# Editing a nanobody against a phage ABA sandwich domain

The surface this nanobody covers is made mostly of loops and helices, with hydrophobic side chains lying between charged ones. It belongs to a phage ABA sandwich domain-containing protein from Paenibacillaceae.

Target sequence: MYLGEKDAKKLISLGFKRTYYVDEIAPFDIYKLNDDEWCVGGRIIPDEILLSPEEVYKNGLWLPNIYDLMLWLERNEFKYILSHNYEGLLYRIEVFDEDKNILVKAKGGTVENVLFKAISKLLEMKI

Starting nanobody: QVQLVESGGGLVQPRGSLRLSCAASGFTDGIARTSWYRQAPGKEREMVSTIYKVTGRTNYSDSVKGRFTISRDNAKNTVYLHMNSLKPEDTAVYYCNAKVGEDSPWGQGTQVTVSS

The predicted pose of the binder on its target:
């Protein structure tokens, strides 16, 4: 599961950046470009137009998946507890600083939604 | 690949001030935090201060709180350690360290000597 265009745009506007794959093109990433979703290394030719992976990376909107969002937290050294409430059927995340104080928390109906909310709140905390 | 270069060390009198710089090059977007450590002769390397990239939070060892300030200039990809009210016990080699995924590159170190 990956973020929709609206949520991905919001994260990018807050300064969300890829913190891995900086030396190479990451296969199987999903990008939105020209109203189409492009899977690098997966889907080859949307709408008769051939685009290079570099063109897609340059002009497309990256749509992070659950693992990309979790990895961003981990690579930026955030500690977190992601839980599914047995009685509430809700996902919750608590993100901690190095002193074990809660920095942010969020609830949502899906894992990607709670990750999106938590990361948004973290990025809004800077300066 | 991230490379770190420290500068700004030197000889300083007690109660003096000094600014250390840690210039980063390469993939600086991958840096999660930058820390200053120091190591006096015969002692273990100890953390002095840390600045976190995303939140801008800072942390200080008890021995330097109120005297040292860590800051970041994103345009120059440089982290500073502003050292005030220096004491002879601050004498050490100061090292810059970054966390980049699984890697934790170090700079070469810069000597700070506070005469007594």
């Amino acid at each position: 599961m990956y973020l929709g265009e609206k949520d991905a745009k919001k994260l990018i506007s807050l300064g969300f950046k890829r913190t891995y794959y900086v030396d190479e093109i990451a296969p199987f990433d999903i990008y939105k470009l020209n109203d189409d979703e492009w899977c690098v290394g997966g889907r080859i030719i949307p709408d008769e137009i051939l685009l290079s992976p570099e063109e897609v990376y340059k002009n497309g909107l990256w749509l992070p998946n659950i693992y990309d969002l979790m990895l961003w937290l981990e690579r930026n050294e955030f500690k977190y507890i992601l839980s599914h409430n047995y009685e509430g059927l809700l996902y919750r995340i608590e993100v901690f600083d190095e002193d074990k104080n809660i920095l942010v928390k969020a609830k949502g109906g899906t894992v990607e939604n709670v990750l999106f909310k938590a990361i948004s709140k973290l990025l809004e905390m800077k300066i | 690949q991230v490379q770190l270069v420290e500068s700004g060390g030197g000889l300083v009198q007690p109660r003096g001030s000094l600014r250390l710089s840690c210039a980063a090059s390469g993939f600086t977007d991958g840096i999660a935090r930058t820390s200053w450590y120091r190591q006096a002769p015969g002692k273990e390397r100890e953390m002095v201060s840390t600045i976190y990239k995303v939140t801008g939070r800072t942390n200080y060892s008890d021995s330097v709180k109120g005297r040292f300030t860590i800051s970041r200039d994103n345009a120059k990809n440089t982290v500073y350690l502003h050292m005030n009210s220096l004491k002879p016990e601050d004498t050490a080699v100061y090292y810059c360290n970054a966390k980049v995924g699984e890697d934790s590159p170090w700079g070469q170190g810069t000597q700070v000597t506070v005469s007594s």

Numbering runs sequentially along each chain, without an antibody scheme. All structures and binding changes here come from a computer model's assessment of predicted interfaces, not from measurement.

At the start, the binder's CDR1 loop rests F27 on target T19 and A32 on target N76, while D29 and R33 form salt bridges with target K17 and E77, respectively. In CDR2, V54 sits against target W72, N76, F78 and L122, and R57 pairs with target E98. In CDR3, K99 meets target E77.

Each mutant edits the binder and is compared with the parent sequence, meaning the best design so far.

## Mutant 1

If we swap in T55W, does the binder hold the target any differently?

Prediction: Yes, it loses hold. In CDR2, T55 lies against target F78, but with tryptophan the binder cannot be placed reliably. The large indole ring may not fit here. The parent sequence stays.

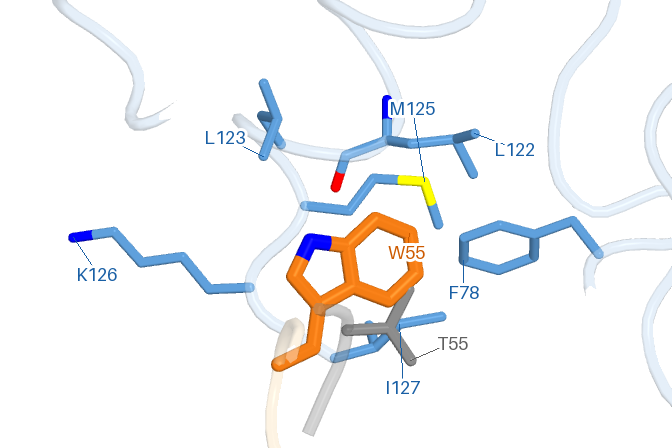
T55W, with the old side chain gray, the new one orange, and target residues including F78, L122 and M125 blue. The close-ups each come from a single predicted structure, whose polar contacts are dashed; some don't hold up in repeat predictions, and the text doesn't count them.

## Mutant 2

Do F27Q, G30S and R57H improve binding?

Prediction: No, they make it worse. In the parent sequence, F27 contacts target T19, G30 grazes it, and R57 meets the acidic target residues D97 and E98. The mutant's position is uncertain. Histidine, mostly uncharged, may suit those acids less well, though its effect is not isolated. The edits are dropped.

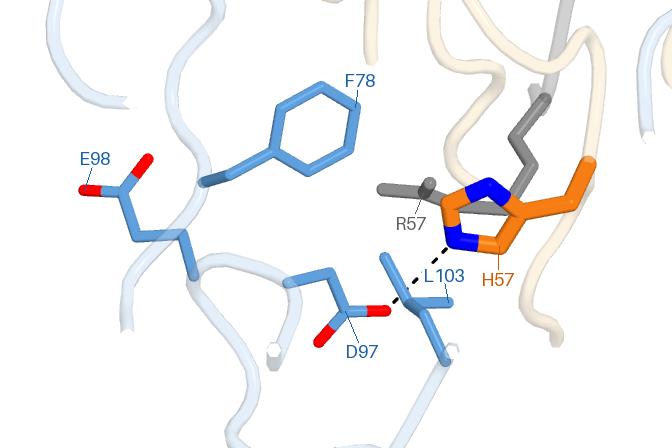
R57H beside target D97, E98 and L103.

## Mutant 3

Do Y52H, K53R and V54I compromise binding relative to the parent sequence?

Prediction: No, they improve it. Where Y52 leans on target E98, H52 lies against target F78 and hydrogen-bonds to the backbone of target N76. R53 also hydrogen-bonds to that asparagine, whereas K53 has no steady partner. I54 keeps target W72, N76 and F78 but loses L122.

Elsewhere, binder A32 gains target E77 and binder R33 pairs with target E98, while binder R57 loses its packing on target D97 and its bridge to E98. The new hydrogen bonds may explain the gain, but credit belongs to the three edits together. All are carried forward.

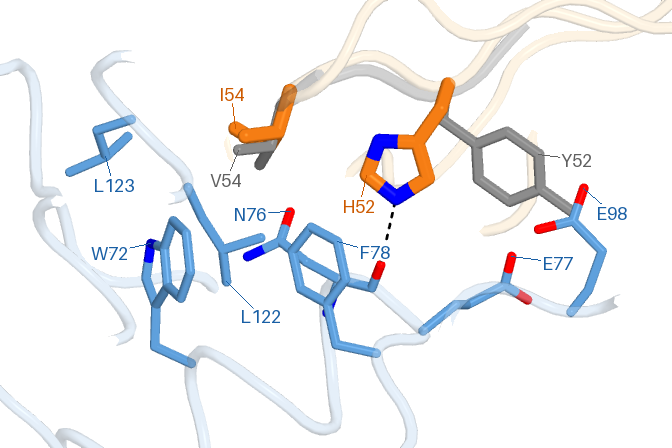
V54I and Y52H with target W72, N76, F78 and E98.

## Mutant 4

How does F27Q alter the way the binder recognises the target?

Prediction: Recognition is essentially unchanged. F27 rests on target T19 and Y20; Q27 instead touches target V22 and hydrogen-bonds to D23. Binder R57 also regains packing against target D97. The new contacts seem to offset the lost aromatic packing. The edit is not kept.

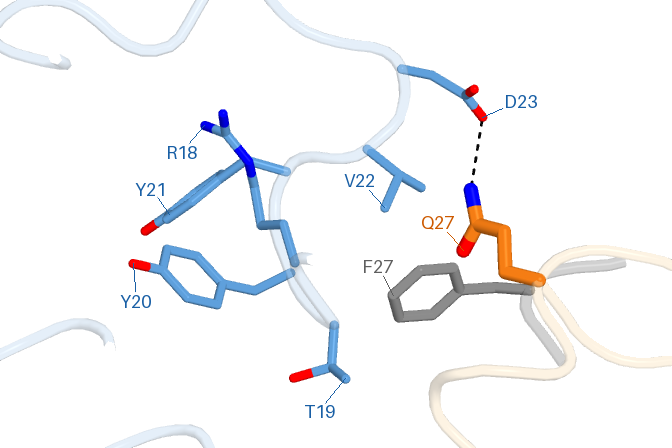
F27Q near target T19, Y20, V22 and D23.

## Mutant 5

What, in brief, is the binding consequence of D29M, G30S and R57L?

Prediction: Steep decline. Beforehand, D29 contacts target K17, G30 brushes target T19 and R75, and R57 bridges to target D97 while touching L103. No dependable arrangement emerges afterwards. Replacing charged residues with hydrophobic ones plausibly removes attraction at both sites. The parent sequence stands.

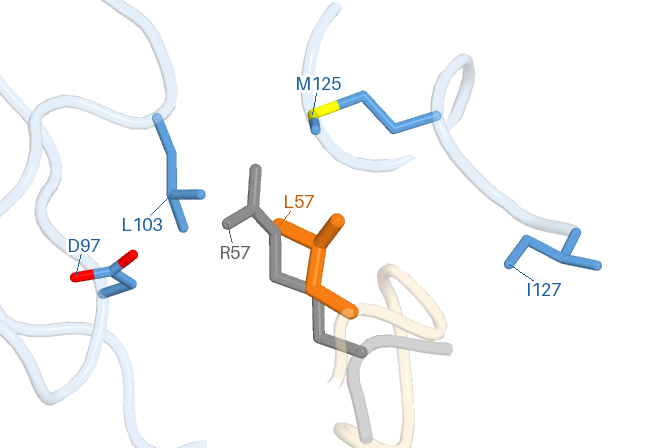
R57L beside target D97 and L103.

## Mutant 6

We need a binder at least as good as the parent sequence. Does the mutant with D29I, I31Y and K99Y clear that bar?

Prediction: No, it falls far short. D29 lies against target K17, while I31 and K99 only skim target N76 and E77, respectively. The mutant has no trustworthy placement, so contacts cannot tell us whether lost charge or added bulk is responsible. None is kept.

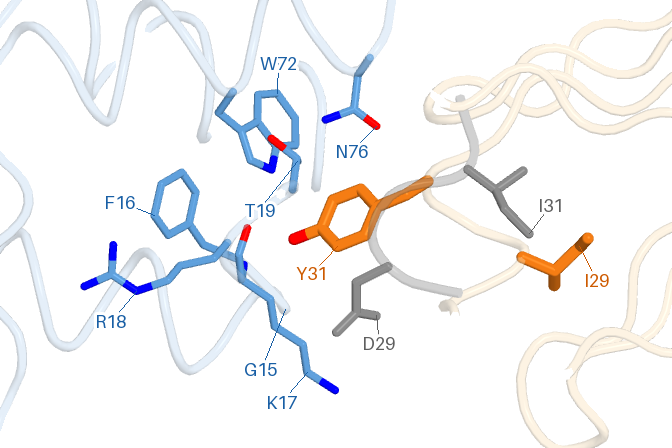
I31Y and D29I laid onto the parent sequence's pose, near target K17, T19, W72 and N76.

## Mutant 7

With F27R, I54T and G56Y swapped in, does the binder hold on any differently?

Prediction: Yes, it loses much of its hold. F27 covers target T19 and Y20, I54 covers target W72, N76 and F78, and G56 has no stable contact. The new contacts are unresolved. Threonine may be too polar for the aromatic patch, and losing glycine could strain CDR2. The edits are discarded.

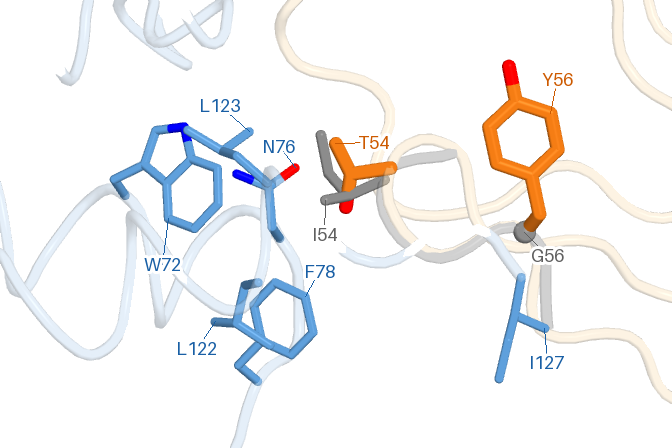
I54T and G56Y overlaid on the parent sequence's pose, near target W72, F78 and I127.

## Mutant 8

Does G101A improve binding?

Prediction: No, it is roughly neutral. G101 in CDR3 hardly reaches target R75, whereas alanine, with its added methyl, settles against it. Binder K99 and E102 gain salt bridges to target E77 and R75, respectively. The contacts do not explain why no benefit follows. Glycine stays.

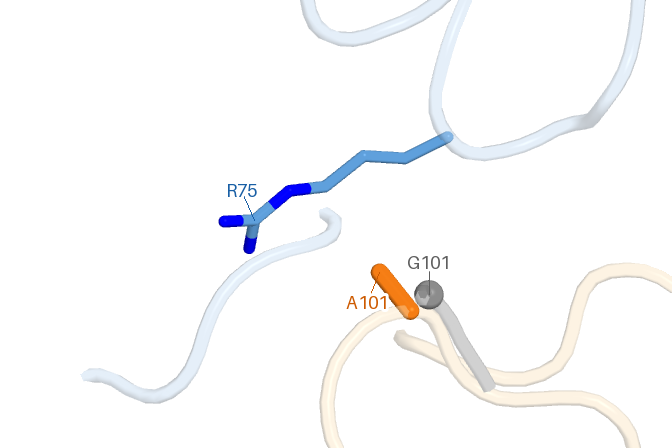
G101A next to target R75.

## Mutant 9

Does I54Q compromise binding relative to the parent sequence?

Prediction: Yes, severely. I54 nestles against target W72, N76 and F78, and with glutamine the model finds no convincing complex. This lone edit suggests that a polar amide is a poor substitute for hydrocarbon against those rings. Isoleucine stays.

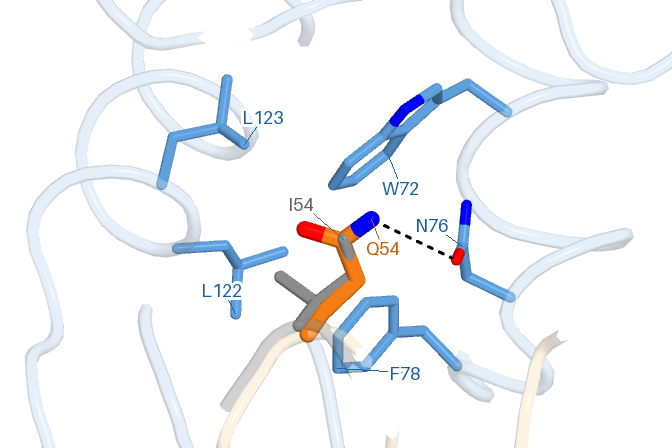
I54Q facing target W72, N76 and F78.

## Mutant 10

How do D29Y and R53Y alter recognition of the target?

Prediction: Recognition is about as good as before. Position 29 trades target K17 for the loop from R18 to Y21, and position 53 trades its hydrogen bond to target N76 for contact with K126.

The binder shifts: I54, T55 and R57 gain target L122, L103 and E98, respectively, while F27, A32 and R57 lose target T19, E77 and the D97 salt bridge. Gains and losses appear to cancel. The parent sequence is retained.

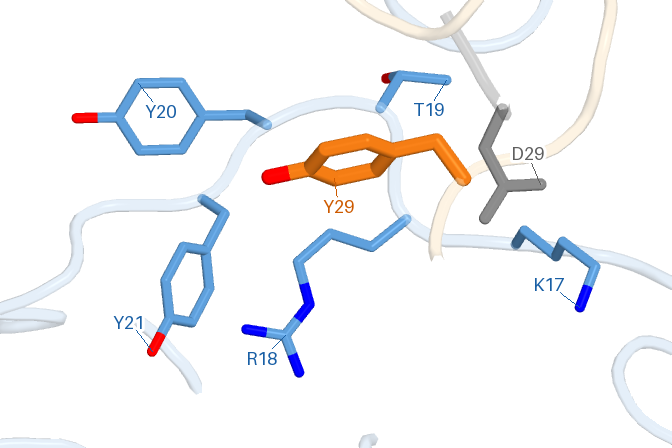
D29Y along target K17, R18, T19, Y20 and Y21.

## Mutant 11

Which verdict describes the binding consequence of T55I and K99R?

Prediction: Improvement. T55 touches only target F78, while I55 also reaches target L103 and M125. R99 turns a glancing contact with target E77 into packing and a salt bridge. Binder R57 moves its packing from target L103 to D97. Broader hydrophobic cover, firmer charge pairing or both could be responsible. Both edits are carried forward.

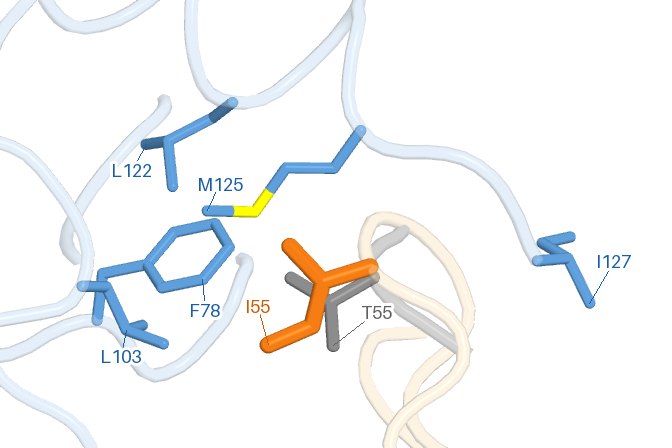
T55I among target F78, L103 and M125.

## Mutant 12

Does the mutant with I54V, N59S and R99E at least match the parent sequence?

Prediction: No, it falls far short. I54 sits on target W72, N76 and F78, N59 lacks a steady partner, and R99 pairs with target E77. The mutant cannot be positioned with confidence. Since the starting design accommodates V54, repulsion between binder E99 and target E77 is a likely contributor, though untested alone. The edits are dropped.

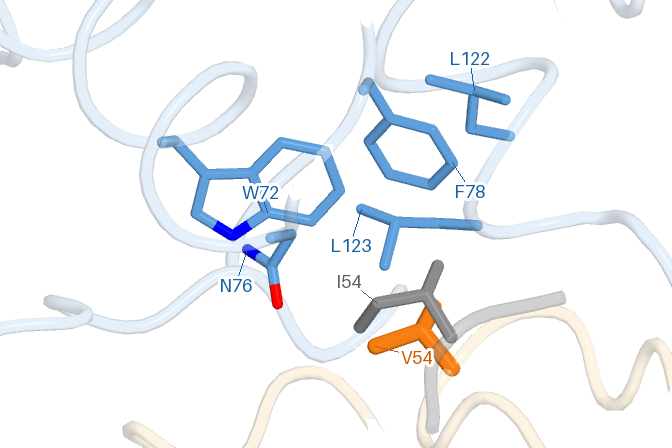
I54V superimposed on the parent sequence's pose, with target W72, N76 and F78.

## Mutant 13

If we swap in D29N and I54F, does the binder's hold change?

Prediction: Yes, it weakens greatly. D29 forms a salt bridge with target K17, and I54 fits against target W72, N76 and F78. No reliable complex is found after the edits. Asparagine lacks the charge, and phenylalanine, although hydrophobic, may be too bulky. Neither is kept.

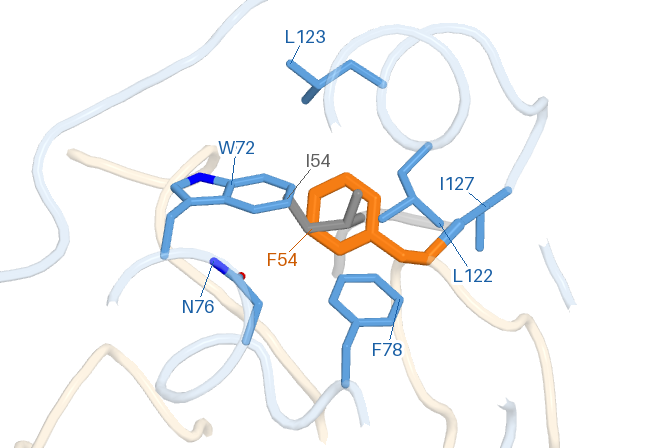
I54F near target W72, F78 and L122.

## Mutant 14

Do D29E and I54Q improve binding?

Prediction: No, they make it worse. E29 keeps the negative charge but loses the salt bridge, only grazing target K17, R18 and T19. Q54 retains target W72 and N76 and hydrogen-bonds to the latter, but loses F78. The added bond apparently cannot repay those losses. The parent sequence stays.

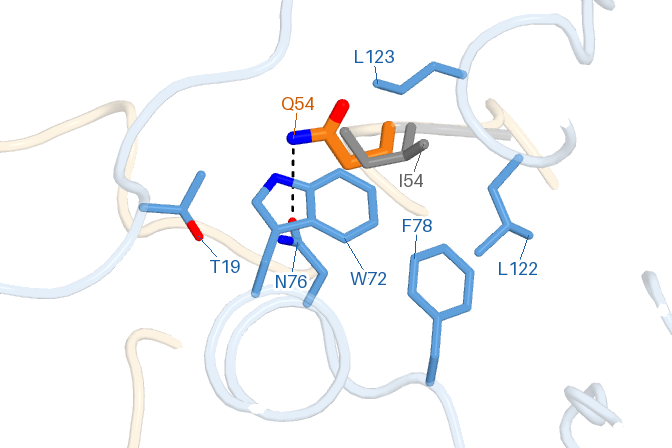
I54Q with target W72, N76 and F78.

## Mutant 15

Do A32P and R53P compromise binding?

Prediction: Yes, heavily. A32 lies against target N76 and E77, and R53 hydrogen-bonds to target N76. Where the mutant sits is unclear. Proline restricts the backbone and cannot donate a hydrogen bond, so it may disrupt either loop. Both edits are discarded.

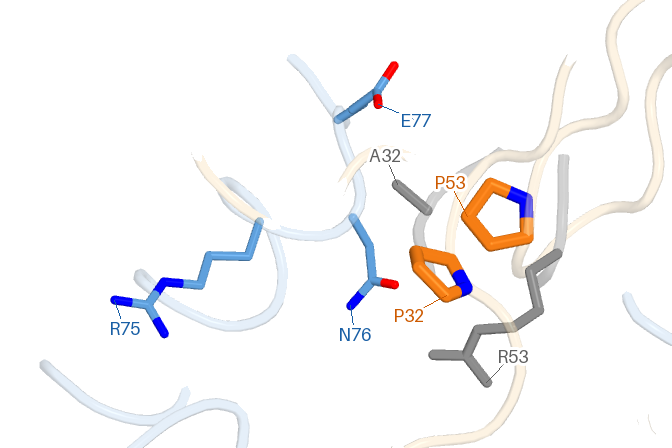
A32P and R53P around target R75, N76 and E77.

## Mutant 16

How does R57K alter the way the binder recognises the target?

Prediction: Recognition improves. R57 touches and pairs with target D97. K57 preserves that interaction and adds salt bridges to target E98 and D99. With the charge unchanged, the gain may come from lysine's compact tip fitting the acidic loop better. The edit is kept.

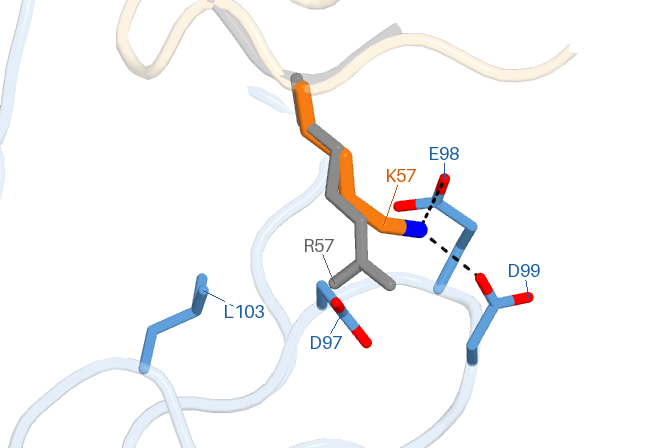
R57K beside target D97, E98 and D99.

## What the target wants from a binder

The best design carries Y52H, K53R, V54I, T55I, R57K and K99R. It is predicted to bind far better than the start, with moderate confidence in the modelled interface.

Final sequence: QVQLVESGGGLVQPRGSLRLSCAASGFTDGIARTSWYRQAPGKEREMVSTIHRIIGKTNYSDSVKGRFTISRDNAKNTVYLHMNSLKPEDTAVYYCNARVGEDSPWGQGTQVTVSS

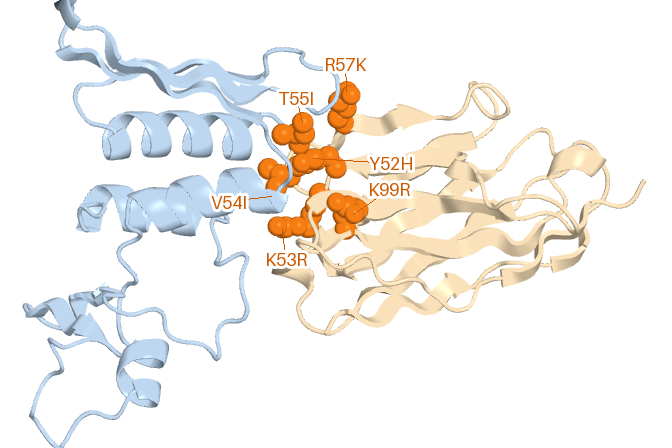
The final complex, with the target pale blue, the binder pale orange and side chains that differ from the start as orange spheres.

The predictions favor a CDR2 with branched hydrophobic side chains: I54 against target W72 and F78, and I55 against target F78 and L103. Beside them, binder H52 and R53 hydrogen-bond to target N76. These residues arrive in groups, so their individual shares are uncertain.

Around that core, the predictions favor complementary charges: binder K57 at the target's D97–D99 loop, binder R33 and R99 at target E77, and binder D29 at target K17. The lysine has the clearest support, since it is tested alone.

Glutamine at binder position 27, alanine at 101, and tyrosines at 29 and 53 together are tolerated without predicted gain. The predictions argue against glutamine at 54 and tryptophan at 55. Less directly, combined edits warn against threonine or phenylalanine at 54, loss of positive charge at 57 or 99, and prolines at 32 and 53.